Fitting a helical minibinder to the surface of an NlpC/P60 protein

How does a small protein hold on to a surface where greasy side chains, charges and bare backbone lie side by side? That was the problem posed by this site on an NlpC/P60 family protein. Covering nonpolar groups releases water favorably, but any polar group buried along with them needs a new partner.

The target sequence was: MTPAELRVAEARSYIGVKWRHRGRKPWSLDCIGLVIRAVAAGGLEMVDRQNYGREPWNDGLRQEMRDQLGEPVEAWQPGDIALISWDGGAEPSHVGVIGDYPGGLSLIHSYSLVAVCEHRIDEAWHKRIIEVYRP

The starting binder, three helices in 65 residues, was: SKEEEFKIFVKINLKILRILNKESDKLSEKTVMALWKIKKSLQKKFFKKNPDYVPLYIREVLKAQ

Here is the predicted structure of the unmutated complex.
């Protein structure tokens, strides 16, 4: 399996796991916790910084992702890491793993209102994904 | 049939997930980790053979939330 395939498979293994603020256990994860585990399965160990409120780092999350995962890429592929701003603006506060779905790309993420879930990236979600990284 | 295998797989996976989500604080971390590894192994095996069933599984998990 490629590193990208390993990231997607690892992220999917957590579907249904409950959200927990700063969660890092396989049985309770927040959005960053999920990404750390997925990226590690692909062979890259991220630095785990937990000094954030309910919204991860607000202004600092973009820079943290760039520092850890490199410069953003233009074309999205399964296994990539998505940086998300809920209003599509400059202040991202969420992250997820891009997956492959029949009919197109999907987002796998630990969403506090639901759990770890996967859904198609529709037009609205495409606008919320402001940068994508390839670890 | 594939549909029957899927129903059994979903039932087992949802039962483990329910234990992990609701009872993990009452169980040892060793026990919780073992349940997690079983769930992960079952998912890996099923989805390797049945990748088209991934969206159906996700729907079932979210419906059970």
């Amino acid at each position: 399996m490629t590193p990208a395939e390993l990231r997607v498979a690892e992220a999917r293994s957590y579907i249904g796991v409950k959200w927990r603020h700063r969660g890092r256990k396989p049985w309770s994860l927040d959005c960053i916790g999920l990404v750390i585990r997925a990226v590690a399965a692909g062979g890259l160990e991220m630095v785990d910084r937990q000094n954030y409120g309910r919204e991860p780092w607000n202004d600092g999350l973009r820079q943290e992702m760039r520092d850890q995962l490199g410069e953003p890429v233009e074309a999205w592929q399964p296994g990539d890491i998505a940086l998300i701003s809920w209003d599509g603006g400059a202040e991202p506060s969420h992250v997820g793993v891009i997956g492959d779905y029949p009919g197109g790309l999907s987002l796998i993420h630990s969403y506090s209102l639901v759990a770890v879930c996967e859904h198609r990236i529709d037009e609205a979600w495409h606008k919320r994904i402001i940068e994508v990284y390839r670890p | 049939s594939k549909e029957e295998e899927f129903k059994i797989f979903v039932k087992i996976n949802l039962k483990i997930l329910r234990i992990l989500n609701k009872e993990s604080d009452k169980l040892s971390e060793k026990t919780v980790m073992a349940l997690w590894k079983i769930k992960k192994s079952l998912q890996k095996k099923f989805f390797k053979k049945n990748p088209d069933y991934v969206p159906l599984y996700i729907r079932e998990v979210l419906k059970a939330q």

Every structure described here, and every gain, loss or lack of change, was estimated by computation rather than measured.

The binder's first helix lay against the target loop from G16 to K18. Its second ran from target W27 toward S13 and E10, and its third crossed target I15, Y101 and E118. Each design was made by editing the best binder so far, the baseline, and was compared with it.

The first design carried S24Q/E29Q, and its predicted affinity was lower. Binder S24, in the first helix, had only grazed target K18 and W27, whereas E29, in the second, had formed a salt bridge with target K25 and leaned on W27. The edited binder could not be placed reliably. Glutamine has glutamate's shape without its charge, so a lost salt bridge was a plausible cause, though the two edits could not be separated.

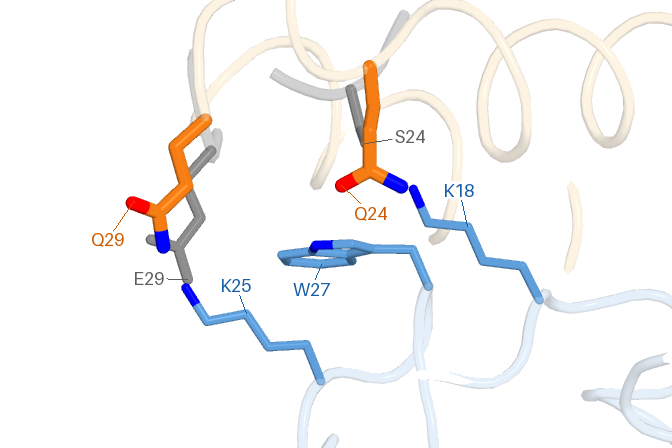
S24Q/E29Q beside target K18, K25 and W27, with old side chains in gray, new ones in orange and target residues in blue. These views use one predicted model apiece and draw its polar contacts as dashes; the text goes by what most predictions agree on, which may be fewer bonds.

With L17I, predicted binding was essentially unchanged. This first-helix leucine had rested on target G16 and V17. Isoleucine, which branches closer to the backbone, reached only G16, while binder S24 settled against target W27. An aliphatic side chain of the same size seemed acceptable, but the baseline kept leucine.

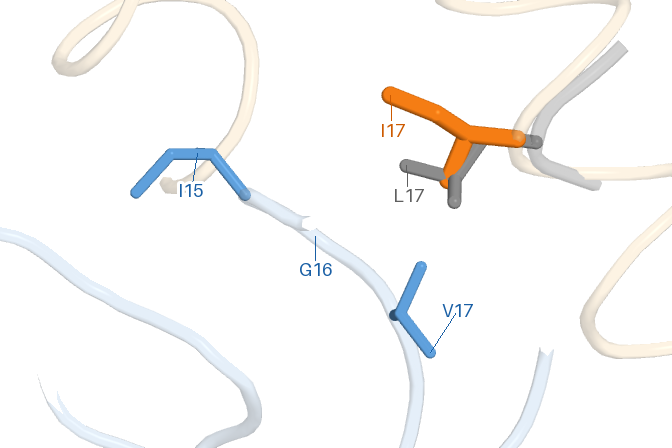
L17I beside target I15, G16 and V17.

L17Y, at the same position, was strongly disfavored by the calculation. Leucine's fit against target G16 and V17 gave way to a complex with no dependable arrangement. A residue lying on a glycine sits close to the main chain, and there was probably room for leucine or isoleucine but not for a rigid phenol ring.

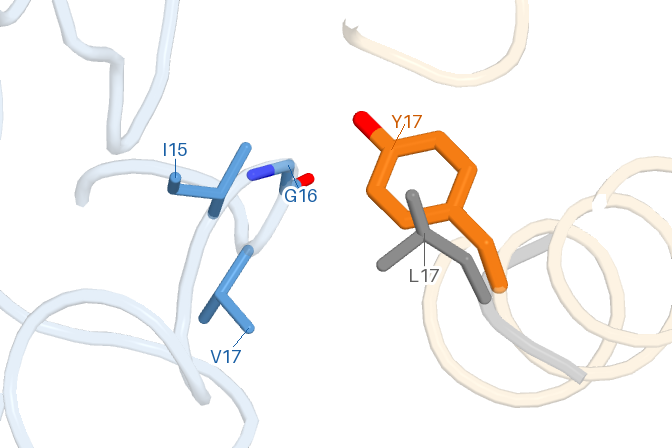
L17Y laid onto the baseline pose, near target I15, G16 and V17.

K39R left predicted affinity about where it was. From the second helix, lysine had donated a hydrogen bond to the backbone of target S13. Arginine's broader guanidinium group reached the backbone of both S13 and I15. The added bonding brought no evident benefit, and the edit was not kept.

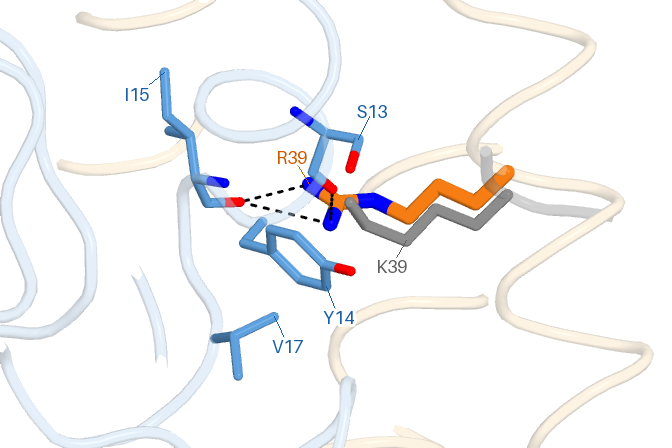
K39R with target S13, Y14, I15 and V17.

Next came E29M/K39D, and predicted binding was greatly reduced. No trustworthy pose emerged. Methionine could not replace the salt bridge to target K25, and a short, negative aspartate could not donate lysine's hydrogen bond to the backbone of target S13. Either loss, or both, might have been responsible.

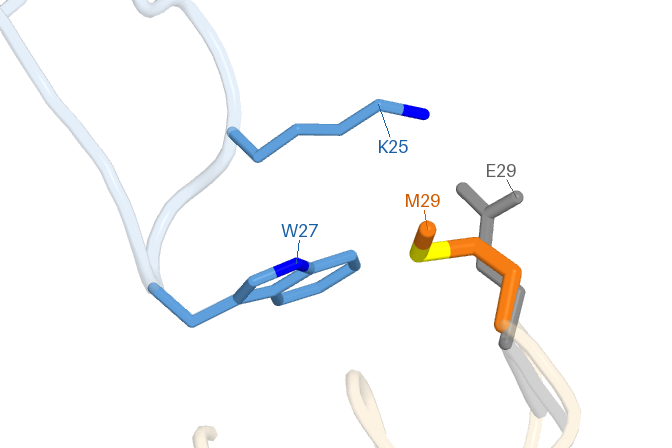
E29M laid onto the baseline pose, near target K25 and W27.

The calculation was roughly indifferent to V61W. Valine, in the third helix, had touched target I15. Tryptophan kept that contact and spread over target G16, A115 and C117, while binder Q43 gained a hydrogen bond to the backbone of target R12. The contacts did not explain why the wider coverage earned nothing, and valine stayed.

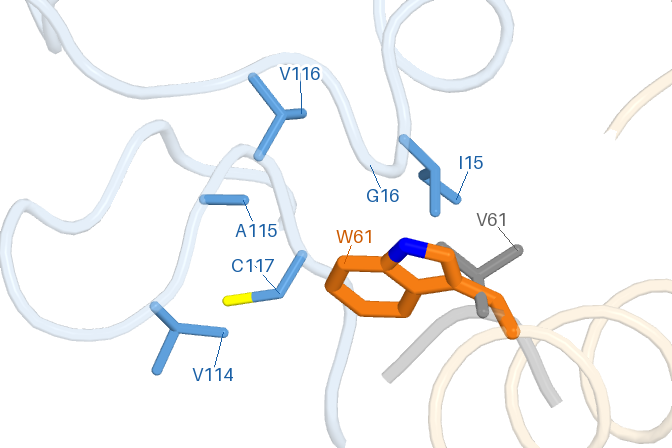
V61W among target I15, G16 and V114 through C117.

For I58V, predicted affinity was much higher. This third-helix isoleucine had lain against target I15, Y101 and E118. Valine, one carbon smaller, held on to I15 and E118 but gave up Y101, and across the interface binder S24 came to rest on target W27. Perhaps the smaller side chain let the whole bundle sit more comfortably, although the contacts alone hardly explained so large an effect. This design became the baseline.

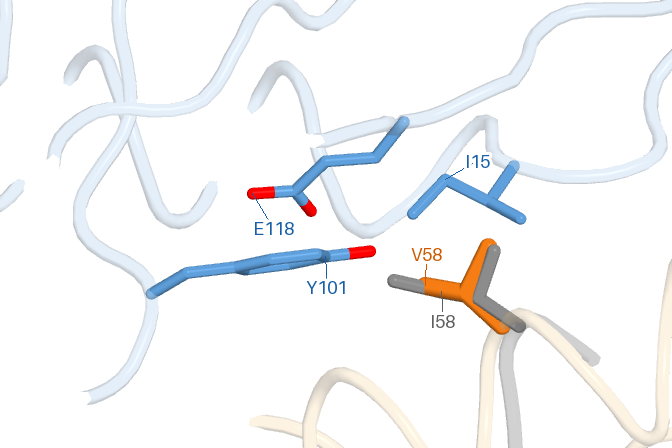
I58V with target I15, Y101 and E118.

Q43N improved predicted binding. In the second helix, both glutamine and the shorter asparagine merely brushed target R12 and S13, so the visible differences lay elsewhere. Binder F47 met target R12 and binder V54 met target E118, while binder P55 and L62 left target P102 and C117, respectively. That suggested a small resettling of the helices, with no new bond from the asparagine itself. The edit was carried forward alongside I58V.

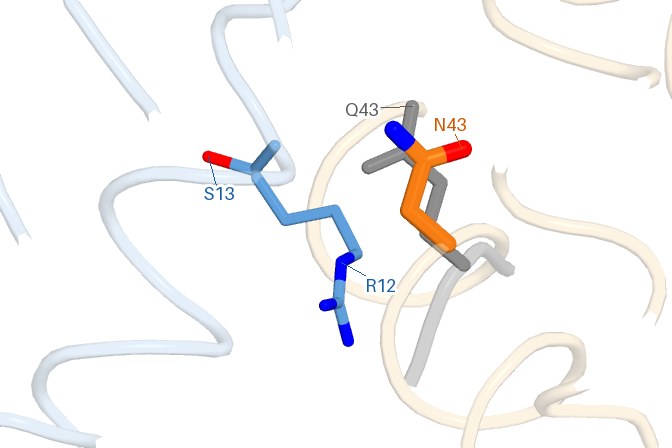
Q43N next to target R12 and S13.

The pair N21H/V58D was expected to hurt badly. Binder N21, in the first helix, had hydrogen-bonded to the backbone of target G16 and K18, and binder V58 had covered target I15 and E118. Afterward the binder found no convincing placement. Histidine may have missed the amide's bonding geometry, and aspartate would have put a negative charge between a hydrocarbon and a glutamate, but the blame could not be divided.

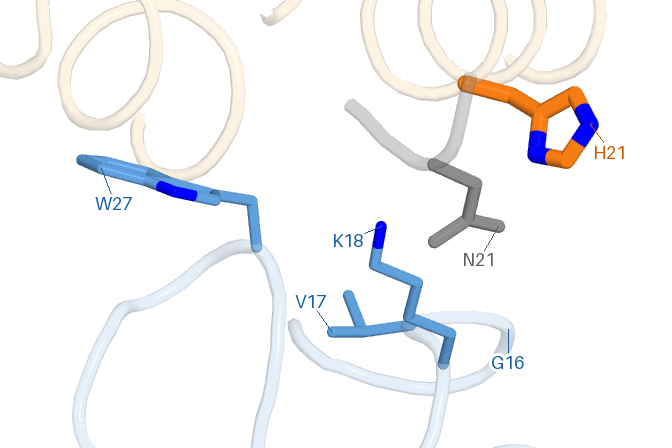
N21H laid onto the baseline pose, with target G16, V17, K18 and W27.

V58S/Q65E gave a lower predicted affinity. Serine still touched target I15 and exchanged valine's packing on target E118 for a hydrogen bond to its backbone. At the binder's tail, Q65 had bonded to the backbone of target G16, whereas glutamate, whose side chain lacks a donor, found no lasting partner. Binder L62 returned to target C117, but the smaller nonpolar surface, the released tail or both apparently cost more.

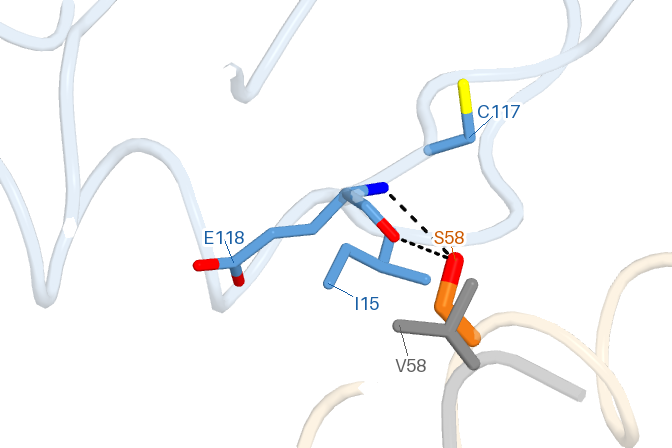
V58S with target I15, C117 and E118.

Predicted binding fell sharply with K39L. Leucine's side chain cannot donate a hydrogen bond, and it scarcely reached target S13, whose backbone the lysine had engaged. Binder S24, F47 and V54 also lost their respective contacts with target W27, R12 and E118, although binder P55 and L62 regained target P102 and C117. Since arginine had been tolerated, this position appeared to suit a long, positively charged donor.

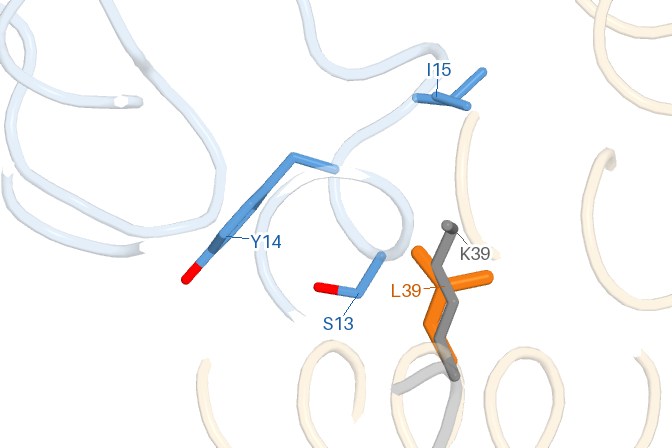
K39L beside target S13, Y14 and I15.

The design with E29G/F47I had a much lower predicted affinity. Glycine removed the side chain that had paired with target K25 and lain on W27, isoleucine replaced the ring that had rested on target R12, and the pose became uncertain. Glycine may also have loosened the second helix. Every design that replaced binder E29 had now fared poorly, but each had carried another edit too.

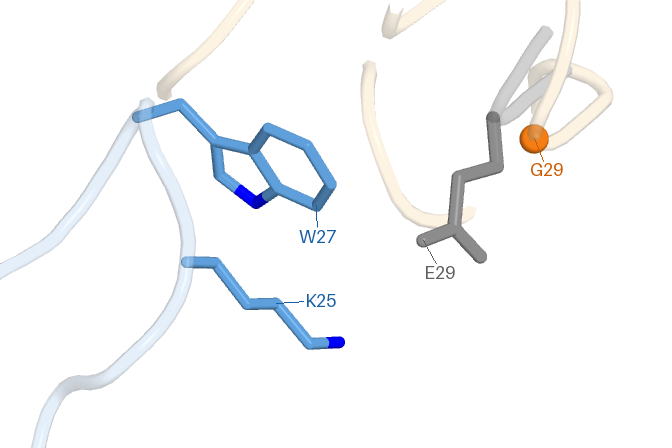
E29G near target K25 and W27.

V54Y made no appreciable difference to predicted binding. Like valine, this third-helix tyrosine contacted target R12, Y101 and E118, and it added a hydrogen bond to E118. Binder L62 recovered target C117, but binder S24 and F47 lost their packing and binder K39 its bond to target S13. Gains and losses may have cancelled, and the baseline stood.

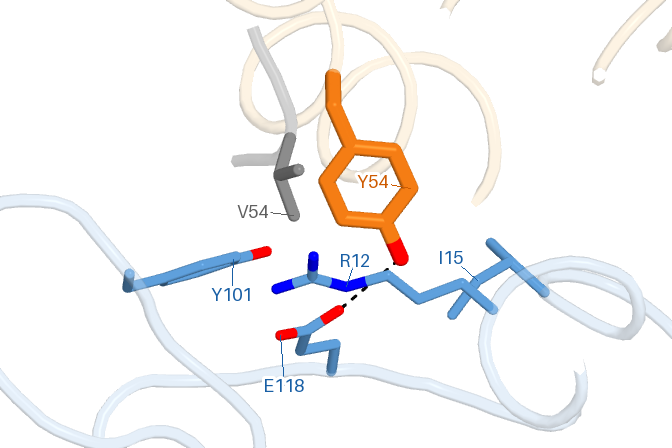
V54Y among target R12, I15, Y101 and E118.

The calculation strongly disfavored V61F. Phenylalanine left target I15, valine's partner, for target G16 and A115. Binder E29 lost its salt bridge to target K25, and binder S24 and F47 lost their packing, despite new polar links from binder K39 and K44 to target I15 and E10. Size alone was an unlikely explanation, because the larger tryptophan had been tolerated on an earlier baseline. Valine and tryptophan had both kept hold of I15, which may have been the distinction.

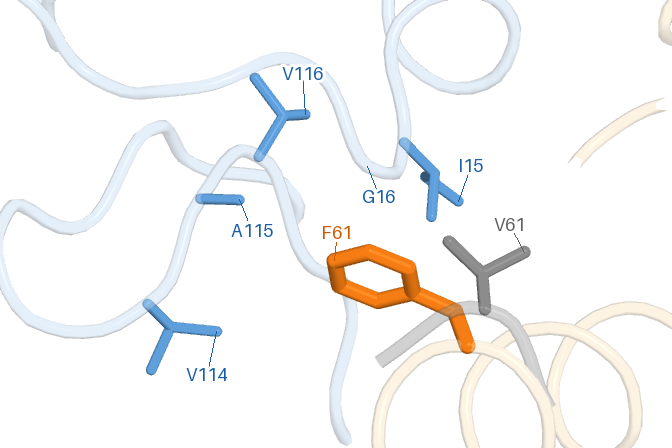
V61F with target I15, G16 and V114 through V116.

With L20V/V58R, predicted affinity was far lower. In the first helix, valine still touched target W27 as leucine had. Arginine kept target I15 but traded E118 for target R12, bringing like charges together. The binder shifted, picking up contacts with target V17 and a salt bridge from its D25 to target R20, while its S24, M33 and K39 lost their holds on target W27, P26 and S13. Arginine's bulk and charge were the likelier trouble, though L20V was never tested alone.

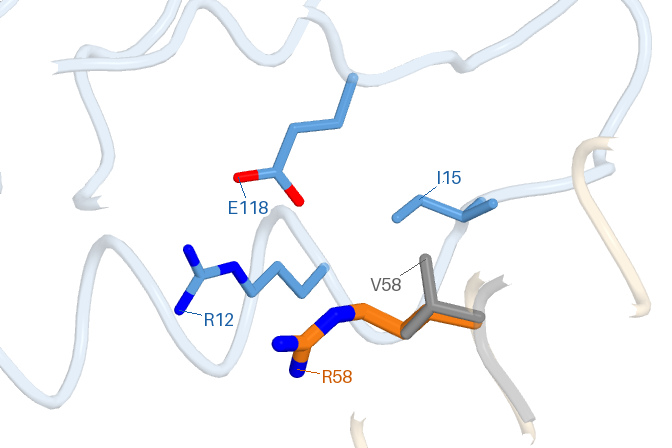
V58R near target R12, I15 and E118, with the old binder laid onto the new pose.

V32L/W36F was favored by the calculation. Both edits lay in the second helix. Leucine rested on target W27 as valine had, and phenylalanine kept tryptophan's contacts with target Y14 and P26 while adding S13. The backbone of binder L20 gained a hydrogen bond to target K18, and binder P55 and L62 returned to target P102 and C117, as binder F47 and V54 let go of target R12 and E118. A longer aliphatic chain beside a smaller ring may have matched the surface better, but neither edit could be credited alone. Both were kept.

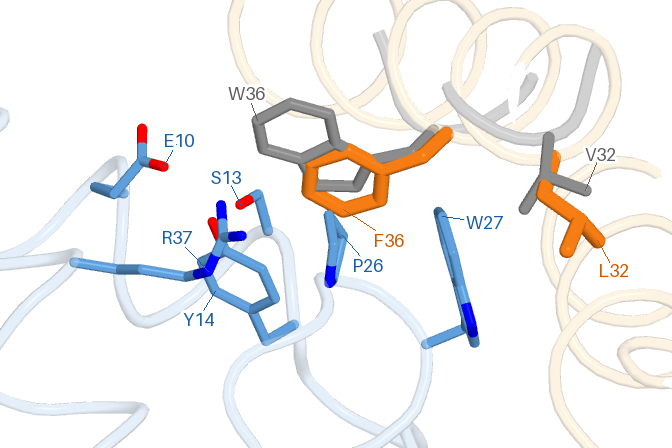
V32L/W36F with target residues including S13, Y14, P26 and W27.

That design, combining V32L/W36F/Q43N/I58V, was the best overall, with a confidently modelled interface and a predicted affinity far higher than at the start.

Its sequence was: SKEEEFKIFVKINLKILRILNKESDKLSEKTLMALFKIKKSLNKKFFKKNPDYVPLYVREVLKAQ

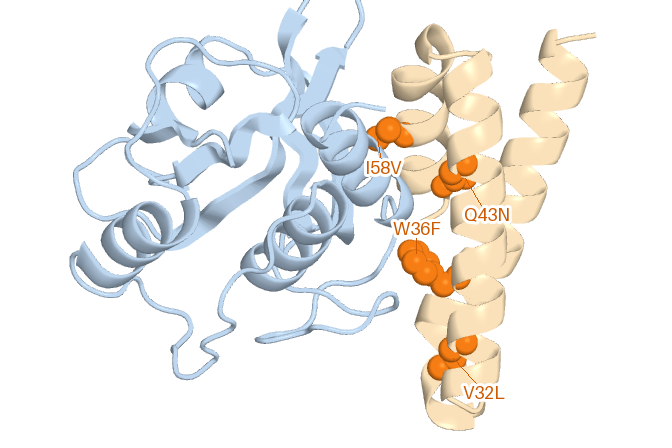
The whole final complex, with the target in pale blue, the binder in pale orange and the side chains changed by V32L/W36F/Q43N/I58V as orange spheres.

What the predictions favored against this target was closely fitted nonpolar packing in two places. Binder L20, L32, M33 and F36 covered the patch formed by target W27, P26 and Y14, while binder Y57, V58 and V61 gathered around target I15. The clearest preference was for a small hydrophobic side chain at binder position 58. Position 61 seemed to need a residue that stayed on I15, and position 17 a medium aliphatic one.

Around that packing, the favored designs gave the target's polar groups partners. Binder N21 and Q65 offered amides to its exposed backbone, position 39 offered lysine or arginine, and binder E29, K40 and K44 met the opposite charges of target K25 and E10. Of these positions, only 39 was probed on its own. The predictions argued against tyrosine at binder position 17, leucine at 39 and phenylalanine at 61, and, less certainly because the edits were paired, against polar or charged residues at 58 and the removal of E29 or N21. Larger side chains that simply added contacts brought no predicted gain, whereas trimming one carbon at 58, and again at 43, did.